# Designing a minibinder for a Vibrionaceae pilin

Target pilin: MNEWKKGLVLFSAMLSPLAMADWQVDVNFEIDRAGKHQRAQSSVSLIPGEETILFENSQQHGVLIGKAELLEVTADEVKISLLIQEQCSDGKWRTIMSPVVQAGLNAPTSIECANTQRDELASLKVEITSV

Starting binder: GRPPGILVYPLFDLEDDDDVYAIFNFYSSDSDDDDRPYATLYANFNKDDPPRFVLVDSDGNEHELDSLDEIEAILQ

A model of the two together, with the target as the first chain:
Amino acid sequence: MNEWKKGLVLFSAMLSPLAMADWQVDVNFEIDRAGKHQRAQSSVSLIPGEETILFENSQQHGVLIGKAELLEVTADEVKISLLIQEQCSDGKWRTIMSPVVQAGLNAPTSIECANTQRDELASLKVEITSV
Amino acid sequence: GRPPGILVYPLFDLEDDDDVYAIFNFYSSDSDDDDRPYATLYANFNKDDPPRFVLVDSDGNEHELDSLDEIEAILQ
């Protein structure tokens, strides 16, 4: 017995929701494109190394999707990969922004991108907290 | 603590004449002043040239970067 029977009793007590550590990302995304406004807001848990869908918004002509992957966590910093993309009316996917950011825990980061060829202004605000 | 690094991948689907301007604002976890970033990174992307980066530190000094790796040393 490799302590799993003892661990089952103590494990249940140790695995109570109050004892588990999680990473949470809060995201606010806005995009203004030729007079069309879209917003998405999300608060989700992240598991390091796993891609997580932040939001998926459907419109008449396409889908706006946000994804994140927590790449690295240290004592007070995170490295996070973010992907905001849309599926256009022709069925093709276009990436609006795909930053990889290393930033402090419990601290917001904002990203604004202007693309004049597309008359497009996108804003992403992100904050990662430990739970 | 170690100052934050900033790693930015290029935007996809750039057209020949696209000129994308990006602003990254990094805020402190300190709750005293959420309106003032401790660092701002300005980036410009287009299809023909390497990205250009300018970092503004907490004192308002501008640093034109050759590499994003320079940020750690500047923000010490």
């Amino acid at each position: 017995m490799n302590e799993w029977k003892k661990g089952l009793v103590l494990f249940s007590a140790m695995l109570s929701p109050l004892a588990m550590a999680d990473w949470q990302v809060d995201v606010n995304f806005e995009i203004d494109r030729a007079g069309k406004h879209q917003r998405a807001q999300s608060s989700v848990s992240l598991i390091p190394g796993e891609e997580t869908i932040l939001f998926e918004n459907s419109q008449q002509h396409g889908v706006l999707i946000g994804k994140a992957e927590l790449l690295e966590v240290t004592a007070d910093e995170v490295k996070i990969s973010l992907l905001i993309q849309e599926q256009c009316s022709d069925g093709k996917w276009r990436t609006i922004m795909s930053p990889v950011v290393q930033a402090g825990l419990n601290a917001p980061t904002s990203i604004e991108c202007a693309n004049t060829q597309r008359d497009e202004l996108a804003s992403l605000k992100v904050e990662i907290t430990s739970v | 603590g170690r100052p934050p690094g900033i790693l930015v991948y290029p935007l996809f689907d750039l057209e020949d004449d696209d000129d994308v301007y990006a602003i990254f604002n990094f805020y402190s976890s300190d709750s005293d002043d959420d309106d003032r970033p401790y660092a701002t990174l300005y980036a410009n992307f287009n299809k023909d040239d390497p990205p250009r980066f300018v970092l503004v530190d907490s004192d308002g000094n501008e640093h034109e970067l050759d590499s994003l790796d320079e940020i750690e040393a500047i923000l010490q």

All structures and binding outcomes here come from computation, and none has been measured.

## Trial 1: phenylalanine 12 to methionine, tyrosine 21 to leucine, tyrosine 27 to arginine

Q: Do these binder edits improve predicted binding over the incumbent, the best design so far?

A: No, they make it worse. Loop residue Tyr27 has a backbone hydrogen bond and close contact with target Pro108, and arginine keeps neither. Leu21 preserves its strand's backbone bond to target Ala114, while Met12 remains peripheral. Position 27 is the likeliest, though unproven, cause.

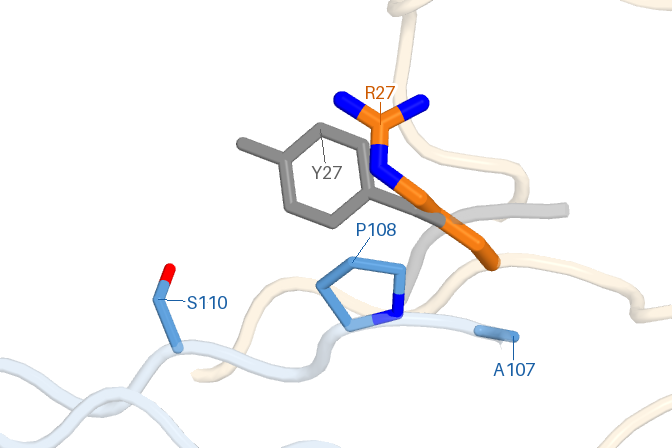
Tyrosine 27 to arginine near target Ala107, Pro108 and Ser110, with the old side chain gray, the new orange and target residues blue. Throughout, dashed lines are the polar contacts of just the one model drawn; the text follows the consensus of the predictions, so the two can differ.

## Trial 2: glycine 5 to leucine, tyrosine 9 to valine, phenylalanine 12 to glutamine, aspartate 18 to serine

Q: Do these edits give the target a stronger predicted partner than the incumbent?

A: No, a weaker one. Leu5 gains a backbone bond to target Gln102, but the smaller Val9 loses tyrosine's contact with target Val100. Gln12 and Ser18 only graze the pilin. The pose shifts, and the binder's second strand loses backbone bonds to target Glu112 and Ala114.

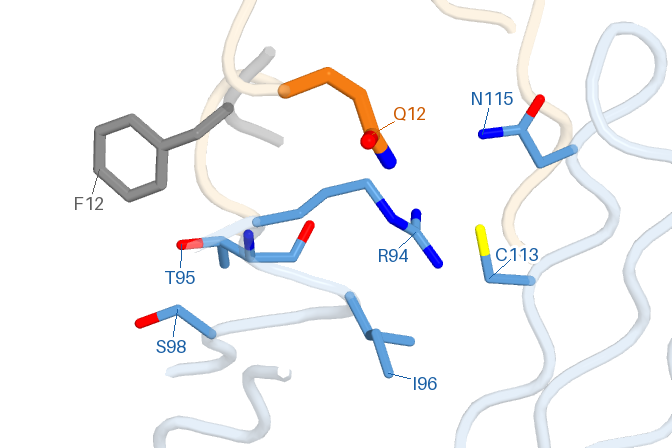
Phenylalanine 12 to glutamine near target Arg94, Thr95 and Ser98.

## Trial 3: aspartate 18 to asparagine

Q: Is this variant predicted to bind less well than the incumbent?

A: Yes, far less well, and it cannot be placed reliably. Loop residue Asp18 only brushes target Asn115, Gln117 and Arg118. Asparagine is similar in size but neutral, which suggests that negative charge near Arg118 matters even without close contact.

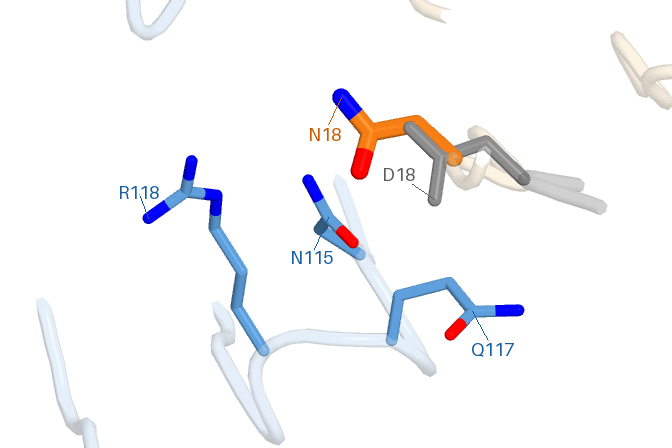
Aspartate 18 to asparagine near target Asn115, Gln117 and Arg118.

## Trial 4: glycine 5 to serine, valine 8 to glutamate, aspartate 18 to glutamate

Q: What is the predicted binding outcome of these edits?

A: An improvement, and all three carry forward. Glu18 reaches farther than aspartate and forms a salt bridge with target Arg118. Ser5 and first-strand Glu8 turn glancing contacts into backbone bonds with target Gln102 and Val100, respectively. Any of these could contribute.

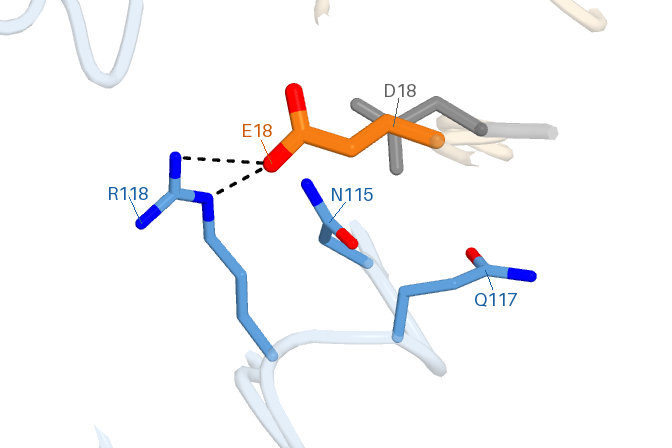
Aspartate 18 to glutamate near target Asn115, Gln117 and Arg118.

## Trial 5: leucine 7 to phenylalanine, aspartate 13 to glycine, glutamate 18 to leucine, tyrosine 21 to tryptophan

Q: Would these edits change predicted binding relative to the incumbent?

A: Yes, it is far weaker, with no trustworthy arrangement. Leucine cannot make Glu18's salt bridge, and glycine lacks the side chain Asp13 offers target Thr95. Bulkier rings replace Leu7, which lies against target Lys79, Val100 and Gln102, and Tyr21. These effects cannot be separated.

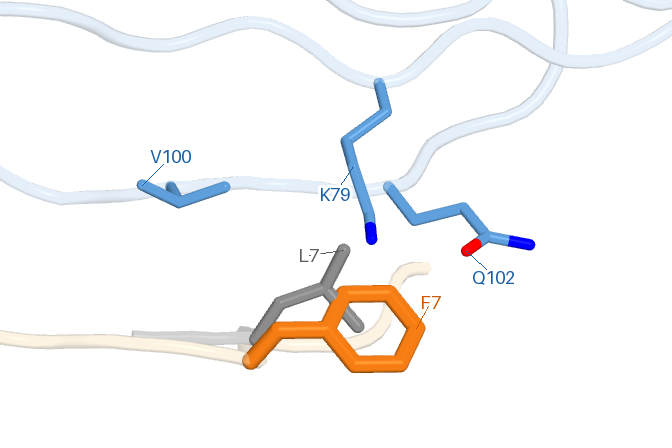
Leucine 7 to phenylalanine near target Lys79, Val100 and Gln102.

## Trial 6: tyrosine 9 to glycine

Q: Does this edit improve predicted binding?

A: No, it makes it much worse. The incumbent's Tyr9 rests against target Ser98 and Pro99, whereas glycine only skims Ser98. Removing the ring probably costs buried surface, and glycine's flexibility may loosen the binder's first strand.

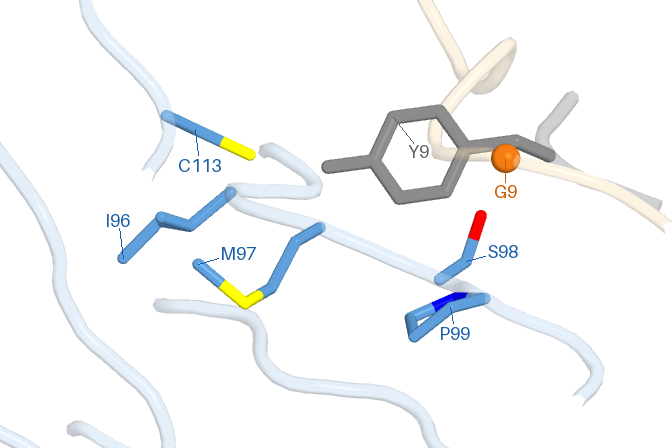
Tyrosine 9 to glycine near target Met97, Ser98 and Pro99.

## Trial 7: phenylalanine 24 to methionine

Q: Does this edit give the target a stronger predicted partner than the incumbent?

A: No, a weaker one. Both side chains meet target Ile111 from the second strand, so local contacts do not explain the drop. A rigid ring may support the pose better, since binder Arg2 and Pro3 also lose hydrogen bonds to the target.

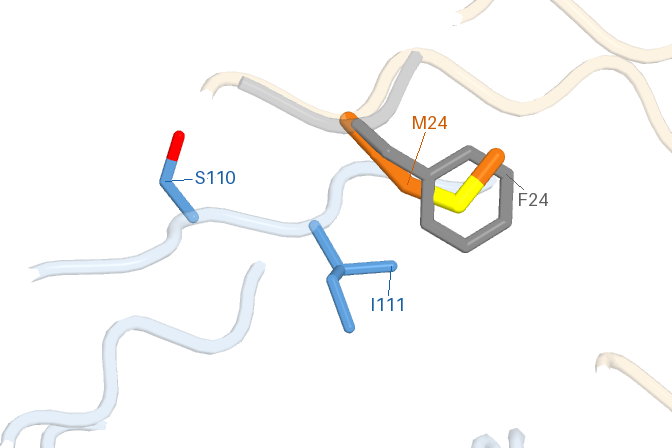
Phenylalanine 24 to methionine beside target Ser110 and Ile111.

## Trial 8: tyrosine 27 to leucine

Q: Is this variant predicted to bind less well than the incumbent?

A: Yes, far less well. Leucine retains both the backbone bond and the contact with target Pro108, but binder Tyr9 leaves target Ser98 and Pro99. Aromatic rings stack well against proline, which may matter here, though the contacts do not establish it.

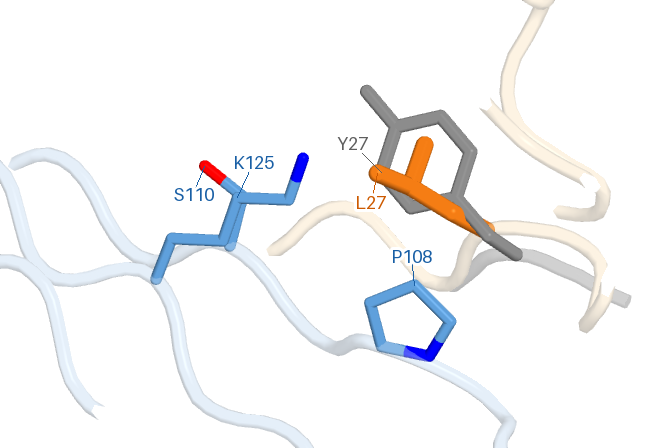
Tyrosine 27 to leucine near target Pro108, Ser110 and Lys125.

## Trial 9: proline 3 to lysine

Q: What is the predicted binding outcome of this edit?

A: A reduction. Pro3's backbone bond to target Gln102 disappears, and lysine merely grazes target Glu77 despite their opposite charges. Binder Arg2 also lets go of Glu77. Proline's stiffness may help position this terminal loop.

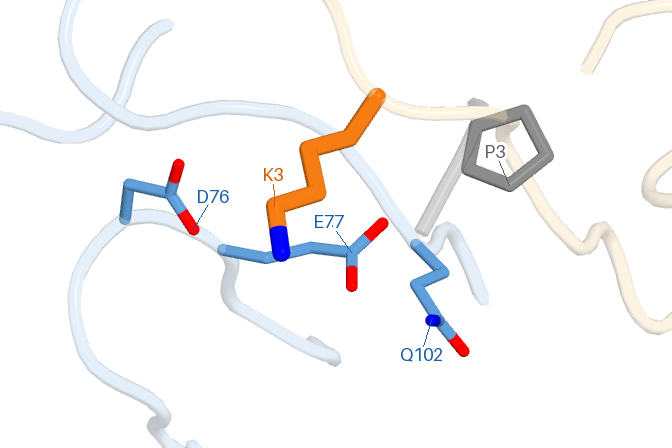
Proline 3 to lysine near target Asp76, Glu77 and Gln102.

## Trial 10: arginine 2 to proline, phenylalanine 12 to threonine, isoleucine 23 to arginine, serine 29 to alanine

Q: Would these edits change predicted binding relative to the incumbent?

A: Yes, it is stronger, and all four carry forward. Arg23 adds a salt bridge to its strand's backbone bond with target Glu112. Pro2 gives up a hydrogen bond to target Glu77 but removes a positive charge near target Lys79. Thr12 has no lasting contact, and Ala29 touches less than serine. The charge changes are plausible contributors, but neither is isolated.

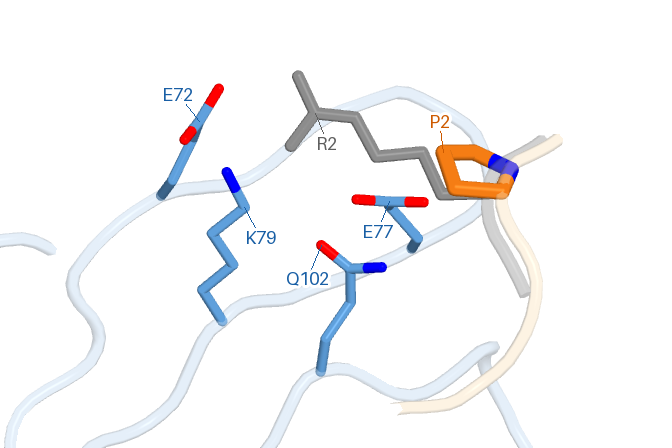
Arginine 2 to proline near target Glu77, Lys79 and Gln102.

## Trial 11: serine 5 to threonine, glutamate 8 to tyrosine, glutamate 15 to leucine, phenylalanine 24 to methionine

Q: Do these edits improve predicted binding?

A: No, they make it worse. Thr5 still bonds to target Gln102, Tyr8 keeps the Val100 contacts, and Leu15 stays marginal. Met24 touches more target residues than phenylalanine, yet this edit lowered the prediction alone in trial 7. Removing two negative charges may also hurt.

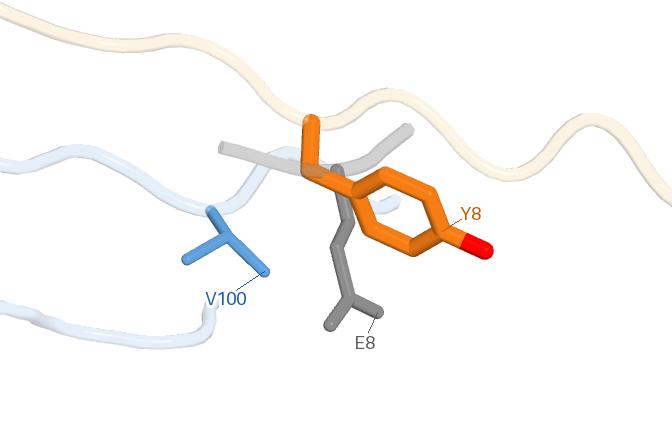
Glutamate 8 to tyrosine beside target Val100.

## Trial 12: proline 2 to histidine, glutamate 18 to histidine, alanine 29 to valine

Q: Do these edits give the target a stronger predicted partner than the incumbent?

A: No, a much weaker one. His18 contacts target Gln117 but loses glutamate's links to Arg118 and Asn115. His2 gains a backbone bond to target Glu77, and Val29 remains peripheral. The result fits a need for an acid at position 18, without isolating it.

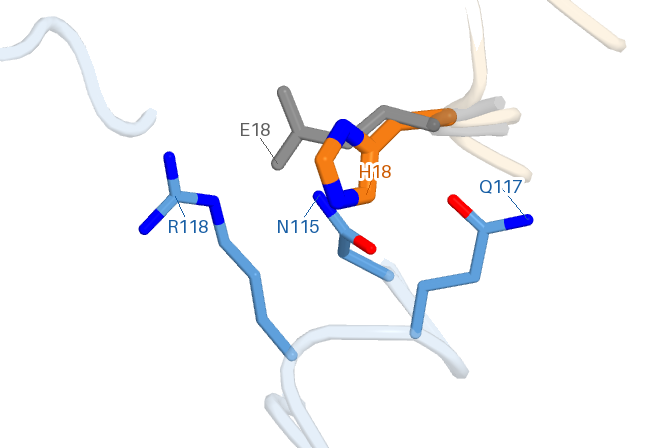
Glutamate 18 to histidine near target Asn115, Gln117 and Arg118.

## Trial 13: glutamate 15 to tyrosine, tyrosine 21 to arginine, arginine 23 to leucine, tyrosine 27 to threonine

Q: Is this variant predicted to bind less well than the incumbent?

A: Yes, far less well. Leu23 forfeits the salt bridge with target Glu112, and Thr27 hydrogen-bonds to target Pro108 without covering it as tyrosine does. Arg21 keeps its backbone bond. Tyr15 gains contact with target Arg118, apparently too little to compensate.

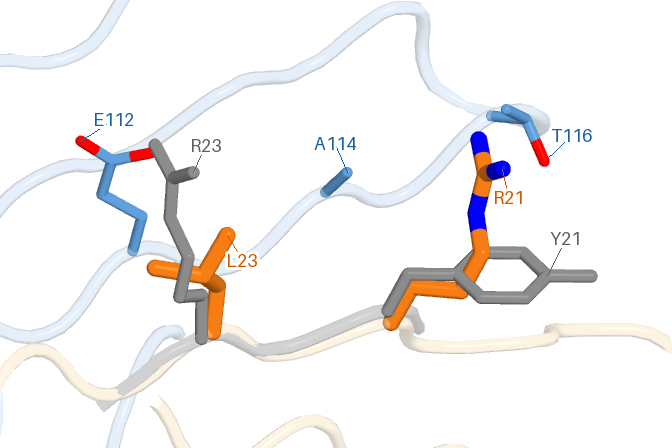
Arginine 23 to leucine and tyrosine 21 to arginine near target Glu112, Ala114 and Thr116.

## Trial 14: proline 10 to phenylalanine

Q: What is the predicted binding outcome of this edit?

A: An improvement, and it carries forward. First-strand Pro10 contacts target Ser98, whereas phenylalanine settles against Met97, Pro99 and Cys113. Covering this nonpolar patch probably drives the gain, and removing proline may also ease strand pairing. The binder's terminal loop rearranges, with Pro3 bonding to target Gly104.

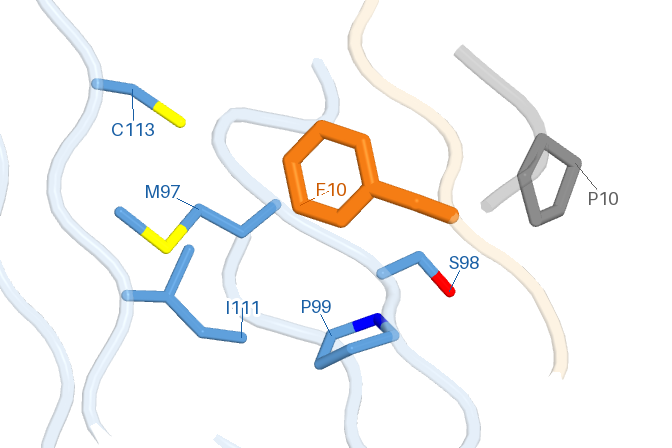
Proline 10 to phenylalanine near target Met97, Pro99 and Cys113, with the old binder laid onto the new pose.

## Trial 15: arginine 23 to histidine

Q: Would this edit change predicted binding relative to the incumbent?

A: Yes, it is weaker. Histidine keeps the backbone bond to target Glu112 but loses the salt bridge. Being shorter and mostly neutral, it likely suits this acid less well than arginine.

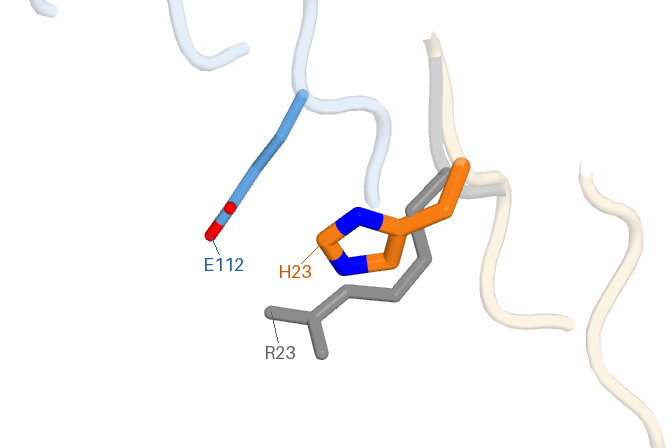
Arginine 23 to histidine beside target Glu112.

## Trial 16: valine 20 to lysine, tyrosine 21 to phenylalanine, aspartate 33 to asparagine

Q: Do these edits improve predicted binding?

A: No, they make it much worse. Loop residue Asn33 loses aspartate's salt bridge with target Lys125. Lys20 trades contact with target Asn115 for a bond to Ile96, placing a charge beside nonpolar Cys113. Phe21 keeps its backbone bond. Either charge change could be responsible.

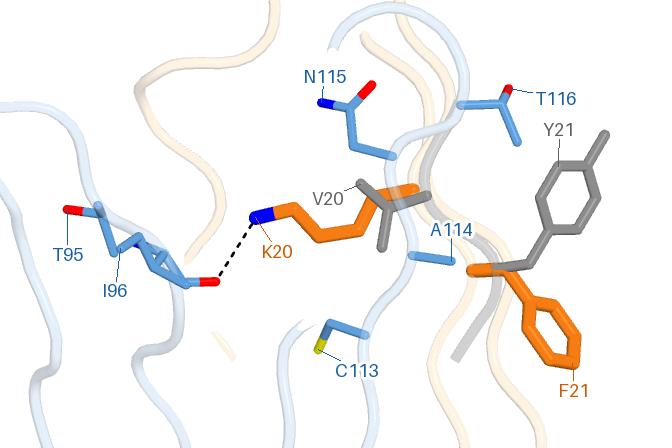
Valine 20 to lysine and tyrosine 21 to phenylalanine near target Ile96, Cys113, Ala114 and Asn115.

## Trial 17: asparagine 25 to leucine

Q: Does this edit give the target a stronger predicted partner than the incumbent?

A: No, a weaker one. Leucine preserves the second strand's backbone bond to target Ser110 but cannot replace asparagine's side-chain hydrogen bond. That serine appears to prefer a polar neighbor. Binder Pro3 also loses its hold on target Gly104.

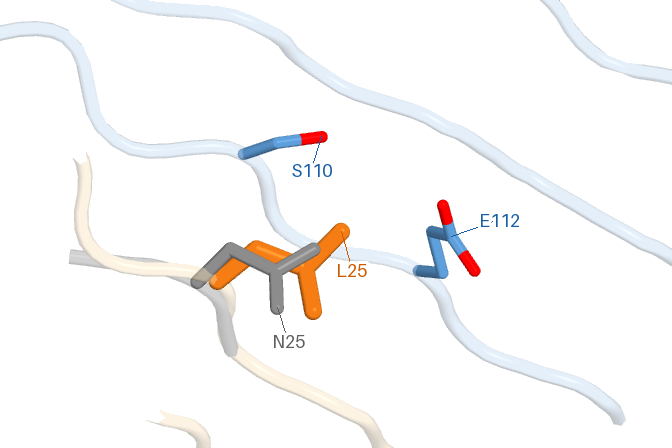
Asparagine 25 to leucine near target Ser110 and Glu112.

## The best design

The trial 14 design, which includes the edits from trials 4 and 10, has a confidently modelled interface and far better predicted binding than the start.

Final binder: GPPPSILEYFLTDLEDDEDVYARFNFYSADSDDDDRPYATLYANFNKDDPPRFVLVDSDGNEHELDSLDEIEAILQ

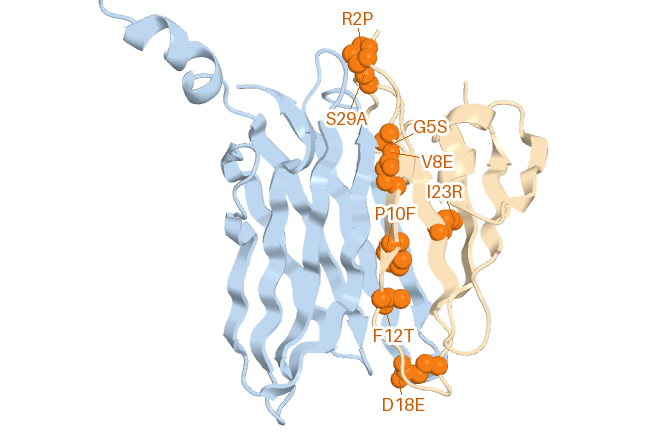
The final complex, with the target pale blue, the binder pale orange and side chains that differ from the start as orange spheres.

## What the target wants from a binder

The predictions favor two binder strands paired with the pilin's backbone: the first along target Ser98 to Gln102, and the second, with its adjoining loop, along Pro108 to Ala114.

On the binder, they favor aromatic side chains: Tyr9 at target Val100, Phe10 over Met97, Pro99 and Cys113, Phe24 at Ile111 and Tyr27 at Pro108. Binder Asn25 supplies a polar partner for target Ser110, and Pro3 appears to steady the terminal loop.

They also favor complementary charges, with binder Glu18 facing target Arg118 and Arg23 facing Glu112. Binder Glu8 and Asp33 pair with target Lys79 and Lys125, though neither is tested alone.

The changes to avoid, by these predictions, are neutralizing those charges, stripping the aromatic rings, and trading a polar hydrogen bond for nonpolar contact alone.